# Side-chain changes in a minibinder against bacterial RidA

The starting design was a 92-residue minibinder modelled with its second and third helices lying against the bacterial enamine deaminase RidA. All structures and binding outcomes described here were computed, not measured experimentally.

Target sequence: MIERKNPPNLAPPVGRYHHLTVIPAGSDILAIAGQVGLDEKGHLPDTVEEQLANAFANVTRILASEGLDHRAVFKINMWLTKPVSRERYVEIWRGFHHDEPPASMFAYVAALISPDYFVEVEAWAARPAKATLPA

Starting binder sequence: GIEHTPEEAAEFEAYLDRTVRRLRRIARQLEREGIPALEEADRFEGNLRRQARAQFRALPLKDALFWIDDAFENFLEQQPAFLAVAERYDAQ

Modelled complex:
């Protein structure tokens, strides 16, 4: 459904992402609000790693509410205010995309809306439009 | 920013060079098998070296080496021909 591509005129990725994702014409597009590291009960852990894992879990829950999983995601944006363990980041990120990574970006930023939020994850997804039944 | 000792910098560069040599060996083997690979390997190598050095300026040595390994593993996973050669070498 979503096509994941690395154009041959660019160096292959040095990270777990694709340079480009292409969605089919007529797809439904899902814009998912940025997810901070709150758990499902509204508790906020005090480490960047736990907040990152929770943010991705929240994206996964939103996708599941629409009957979708990671395969529908064509773009992930990650903003962090604190350094994350590289090993934990790779584990969490691979745990989300199941080795089917979308296009993505990762940035360290000066601040999020609260000083207690260390992470915000924004996801964009697509799915086939509802099929038209034959006449 | 992290300030590294000369010994750490030498270890980092040696590790990066060993990874690039493994990449080049795989690409040459693919060429012997009739599969063009050198141009793609050259592009990846250039980007890998630049990005690894940028990471080393911001990370402790251990984390920068992990980053190199993860980048190379990802390259292999996205390049089935390279992965197949790498797996044959590991099976020996």

Binder helix 2 ran along a target loop bearing the nonpolar A11, P12 and V14. Helix 3 shared this patch, presented acidic side chains to target R16 and R94, and reached R86, E87 and V90 on a target helix. This design served as the first lead.

## F66H/Q78T

Binder F66 lay against target R86, E87 and V90, while binder Q78 touched H18 and hydrogen-bonded to N6 and the Y17 backbone. Replacing both gave a predicted loss, and the starting design was kept. The candidate could not be placed reliably; reduced nonpolar contact or threonine's shorter reach could have been responsible.

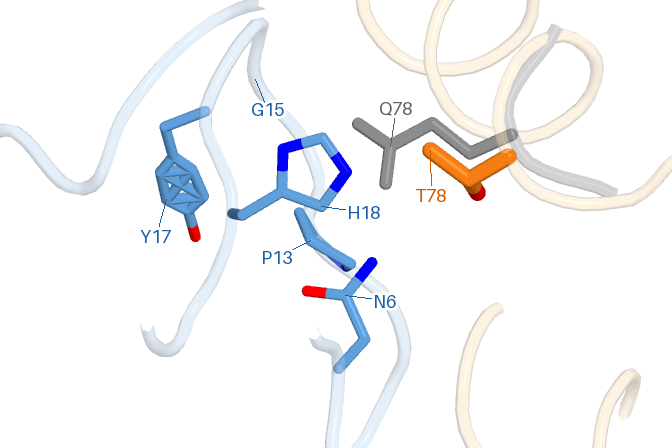
Q78T overlaid on the earlier pose near target N6, Y17 and H18, with the old side chain gray, the new one orange and target residues blue. These views use one predicted model apiece and draw its polar contacts as dashes; the description keeps to bonds found in a majority of the models.

## N47A

On binder helix 2, N47 rested against target V14. Trimming it to alanine produced a predicted gain, and this candidate became the current lead. A47 only grazed target A11 and V14, but binder R43 gained a hydrogen bond to the target N9 backbone, and binder D70 added packing against R16. Removing a polar amide from a nonpolar surface may have let the helices settle better.

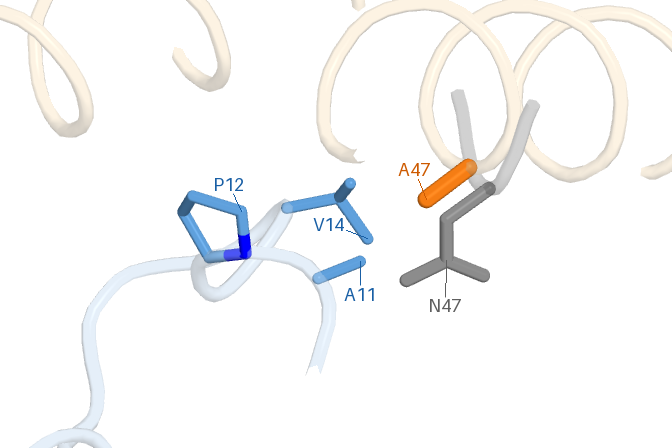
N47A beside target A11, P12 and V14.

## F44I/Q79M

Binder F44, on helix 2, covered target P12 and V14, whereas the binder loop residue Q79 scarcely reached P12. A large predicted loss ruled out the pair. No dependable pose emerged. Losing the aromatic cover was a plausible cause, although neither change was tested alone.

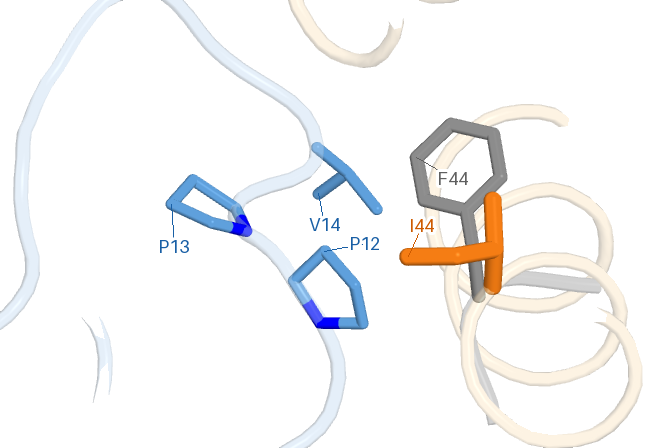
F44I overlaid on the earlier pose, with target P12, P13 and V14.

## D70Y

D70, on binder helix 3, formed a salt bridge with target R16 and packed against both R16 and V90. Tyrosine brought a large predicted loss and was rejected. Its contacts could not be assigned with confidence, but the site probably needed the negative charge, lacked room for a ring, or both.

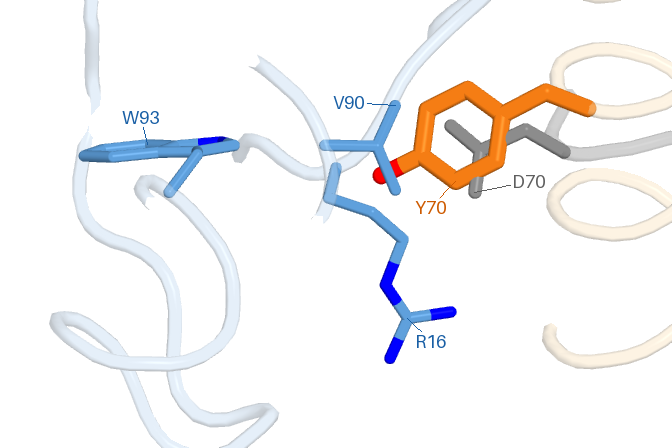
D70Y among target R16, V90 and W93.

## A47V/Q51Y

These changes enlarged two residues on binder helix 2: A47, which grazed target A11 and V14, and Q51, which leaned on V14. Predicted binding was essentially unchanged, so the current lead stood. V47 packed against both target residues, Y51 stayed on V14, and binder N74 gained contact with G15. The patch apparently accepted the extra bulk without rewarding it.

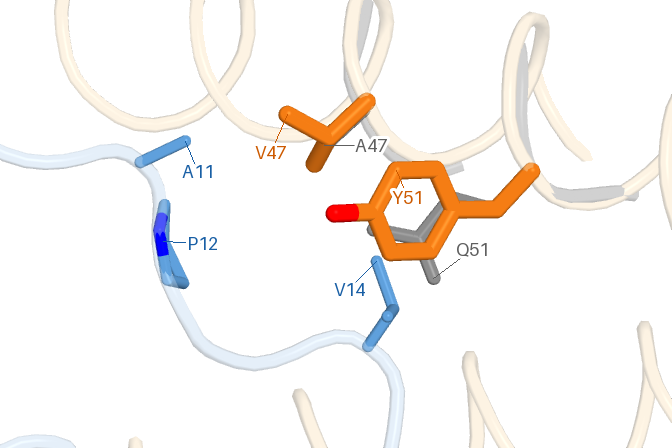
A47V/Q51Y next to target A11, P12 and V14.

## I2V

I2, in a loop at the binder's N terminus, had no consistent contact with the target. Valine yielded neither a predicted gain nor a loss and was not retained. It too stayed off the interface, which likely explained the result.

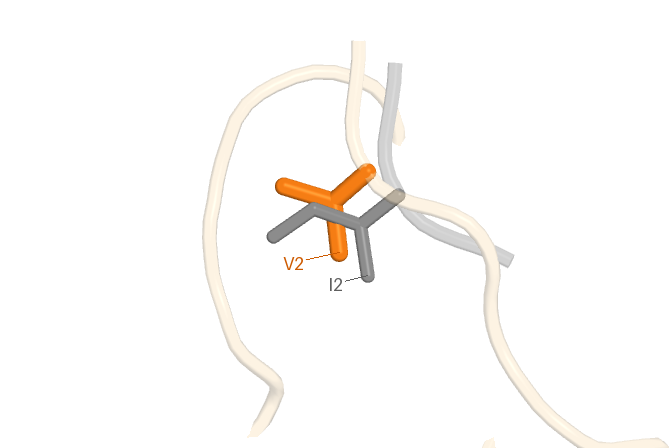
I2V, with no target residue near enough to draw.

## A47S/E77F

Binder A47 lightly touched target A11 and V14. E77, on binder helix 3, formed salt bridges with target R16 and R94, though it also lay near the like-charged D99. The candidate suffered a large predicted loss and was dropped. It had no trustworthy pose. Removing a carboxylate shared by the arginines seemed the likelier cause, but restoring polarity at position 47 may have contributed.

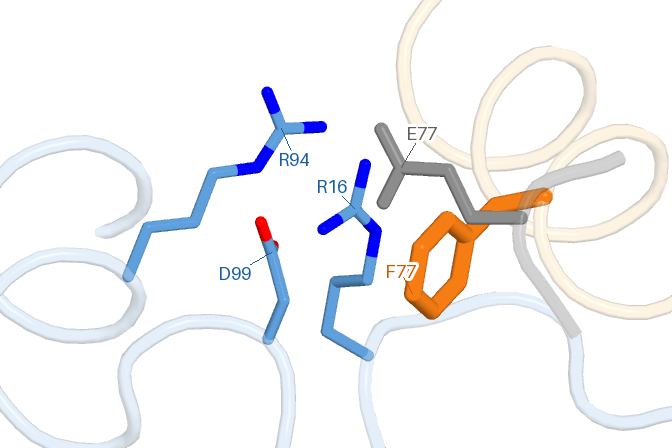
E77F with target R16, R94 and D99.

## D70A/F75V

On binder helix 3, D70 paired with target R16 and touched V90, while F75 sat against target P12. Shrinking both led to a large predicted loss, leaving the current lead in place. The binding geometry was uncertain. Both a charge pair and an aromatic contact with proline had been removed, and either could have mattered.

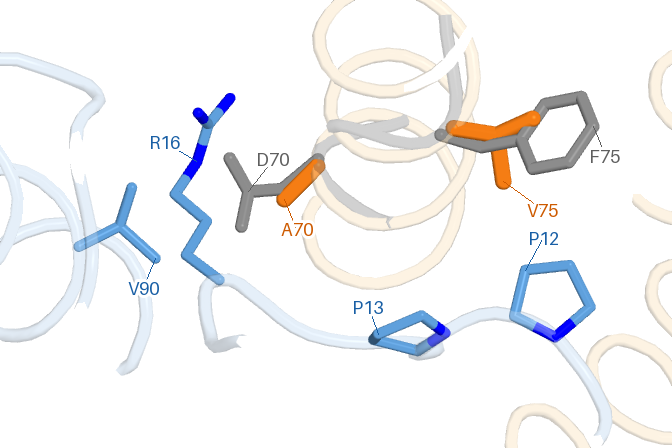
D70A/F75V overlaid on the earlier pose, with target P12, P13, R16 and V90.

## Q55E/A58I

Farther along binder helix 2, Q55 hydrogen-bonded to target R86, and A58 made no lasting contact. Together the changes gave a predicted gain and joined N47A in the current lead. E55 formed a salt bridge with R86, and I58 reached Y108 on a target strand. Elsewhere, binder E77 was no longer close to target D99, and binder Q78 lost its Y17 and H18 contacts. The charge pair, the new hydrophobic contact or both probably supplied the benefit.

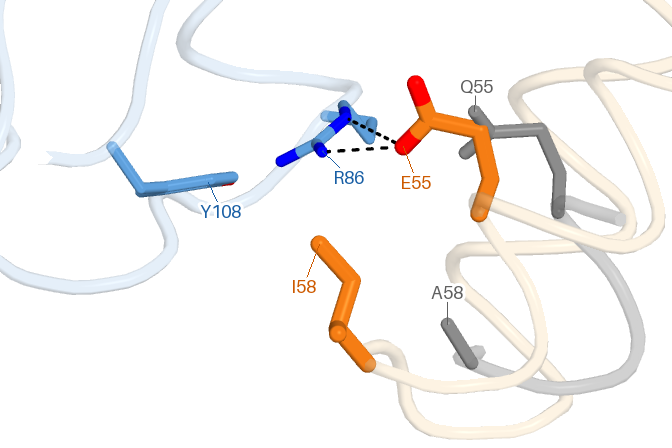
Q55E/A58I facing target R86 and Y108.

## F44R/E73S

Binder F44 covered target P12 and V14, and E73 on binder helix 3 formed a salt bridge with target R16. The predicted loss was large, and both changes were discarded. No reliable arrangement was obtained. As with F44I/Q79M, the ring over the nonpolar patch was gone, here replaced by a charge, although the missing E73 carboxylate could also have counted.

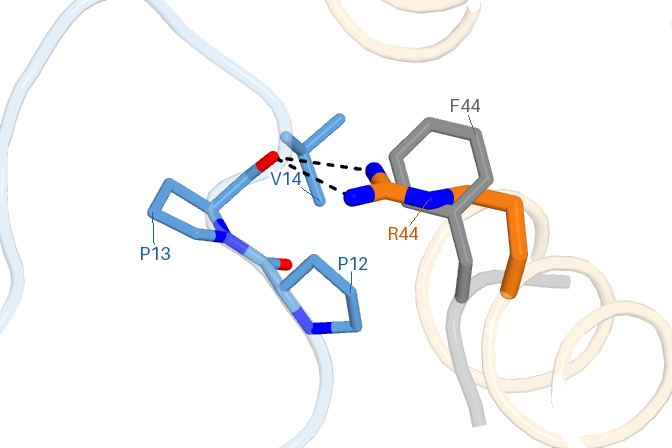
F44R beside target P12, P13 and V14.

## E73D

This change shortened binder E73, a salt-bridge partner of target R16, while preserving its charge. The prediction held about level, and glutamate was kept. D73 hardly reached R16, while binder Q78 regained its bond to the Y17 backbone and binder E77 again approached D99. The bridge from position 73 appeared dispensable, perhaps because D70 and E77 still engaged the same arginine.

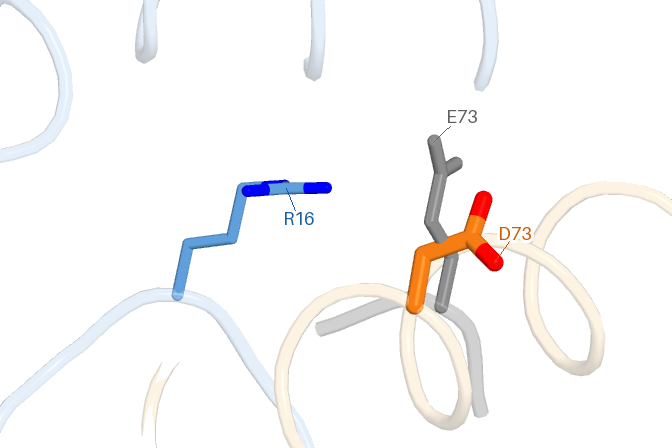
E73D next to target R16.

## W67L/N74A

On binder helix 3, W67 contacted target V14, while N74 touched target R16 and hydrogen-bonded to the G15 backbone. A predicted gain followed, and both changes entered the current lead. L67 only brushed target R86, A74 kept the R16 contact without the hydrogen bond, and binder Q78 recovered its bond to the Y17 backbone. These contacts did not readily explain the gain. Relief of crowding was possible, but neither change could be credited alone.

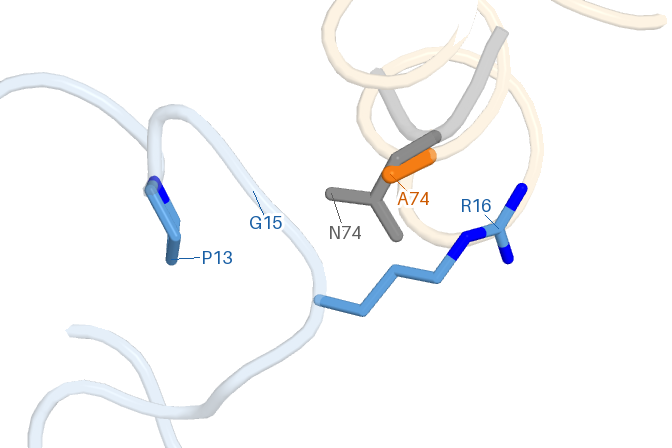
N74A near target P13, G15 and R16.

## E40F

E40, on binder helix 2, lay against target P12. Phenylalanine made no appreciable predicted difference and was not carried forward. F40 also met P12, and binder L67 packed more closely on R86. With binder F44 and F75 already on that proline, another ring may have had little to add.

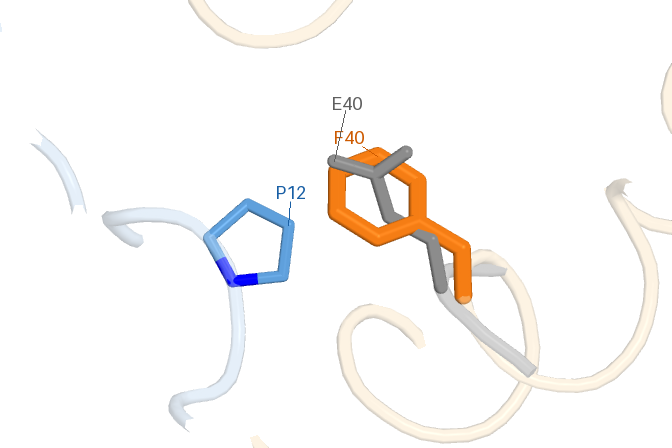
E40F beside target P12.

## Q51V/F66R

Binder Q51 touched target V14, and binder F66 spanned target R86, E87 and V90. This candidate showed a predicted loss and was set aside. V51 retained V14, but R66 no longer contacted V90. Binder E55 lost its R86 salt bridge and D70 its packing on R16, although L67 gained contact with R86. A positive charge beside R86, with less cover for V90, may have been the problem.

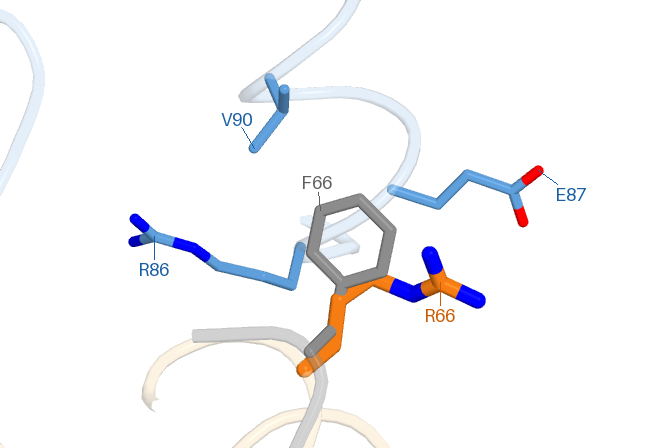
F66R with target R86, E87 and V90.

## R43L/L59V

R43, on binder helix 2, contacted target N9 and A11 and hydrogen-bonded to the N9 backbone; L59, in a binder loop, rested on target R86. Predicted binding stayed much the same, and the current lead was retained. L43 kept only A11, and V59 scarcely met R86, suggesting that the lost contacts contributed little.

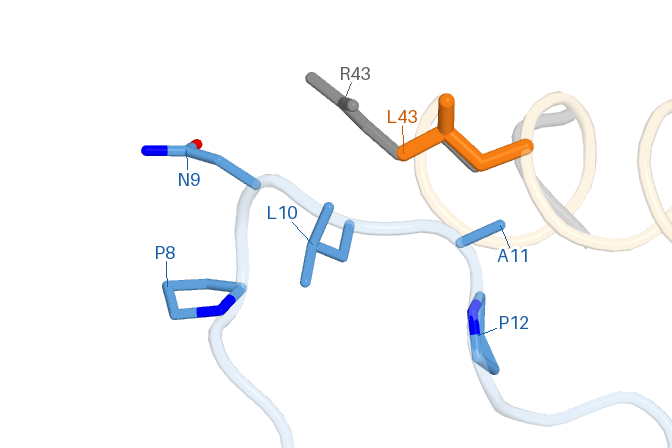
R43L along target residues P8 to P12.

## L67F

Binder L67 made only a glancing contact with target R86. Restoring an aromatic ring gave no clear predicted gain or loss, so leucine remained. F67 reached target V14, as tryptophan had, while binder D70 lost its packing on R16. These effects may have cancelled, or both may have been minor.

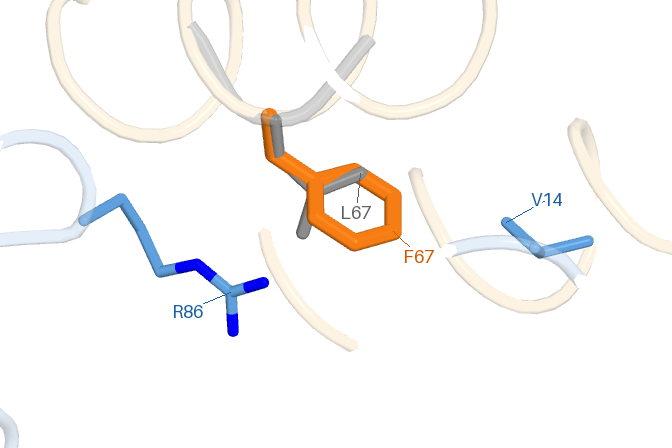
L67F with target V14 and R86.

## The final design

The best design carried N47A/Q55E/A58I/W67L/N74A. Its interface was modelled with confidence, and it showed a large predicted gain over the start.

Final binder sequence: GIEHTPEEAAEFEAYLDRTVRRLRRIARQLEREGIPALEEADRFEGALRRQARAEFRILPLKDALFLIDDAFEAFLEQQPAFLAVAERYDAQ

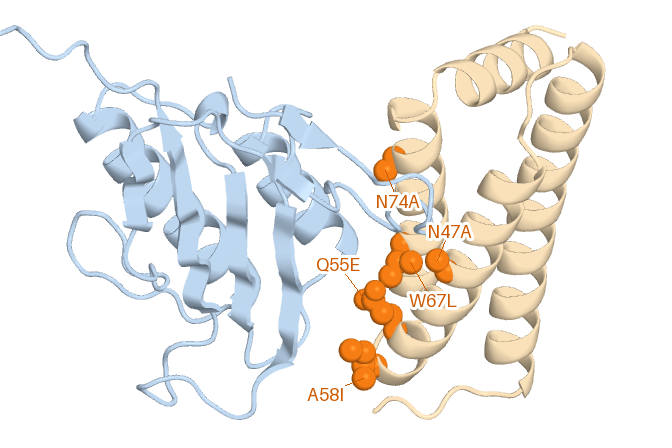
The final complex, with the target pale blue, the binder pale orange and side chains that differ from the start as orange spheres.

## What the predictions favored against RidA

The predictions favored aromatic cover for the target's nonpolar surfaces: binder F44 on P12 and V14, F75 on P12, and F66 on V90 and its neighbors. They also favored acidic residues at binder 70 and 77, facing target R16 and, for 77, R94. Every candidate that replaced one of these showed a predicted loss, although only D70 was changed alone. A long polar residue at binder 78, reaching target N6, had more tentative support.

The preferred binder also had alanine at 47, glutamate at 55 together with isoleucine at 58 to engage target R86 and Y108, and the smaller pair L67 and A74. Binder positions 40, 43, 51, 59 and 73 each tolerated some substitution. The changes to avoid were those that stripped the central rings or carboxylates, placed a polar side chain at binder 47, or put positive charge over target P12 and V14 or beside R86.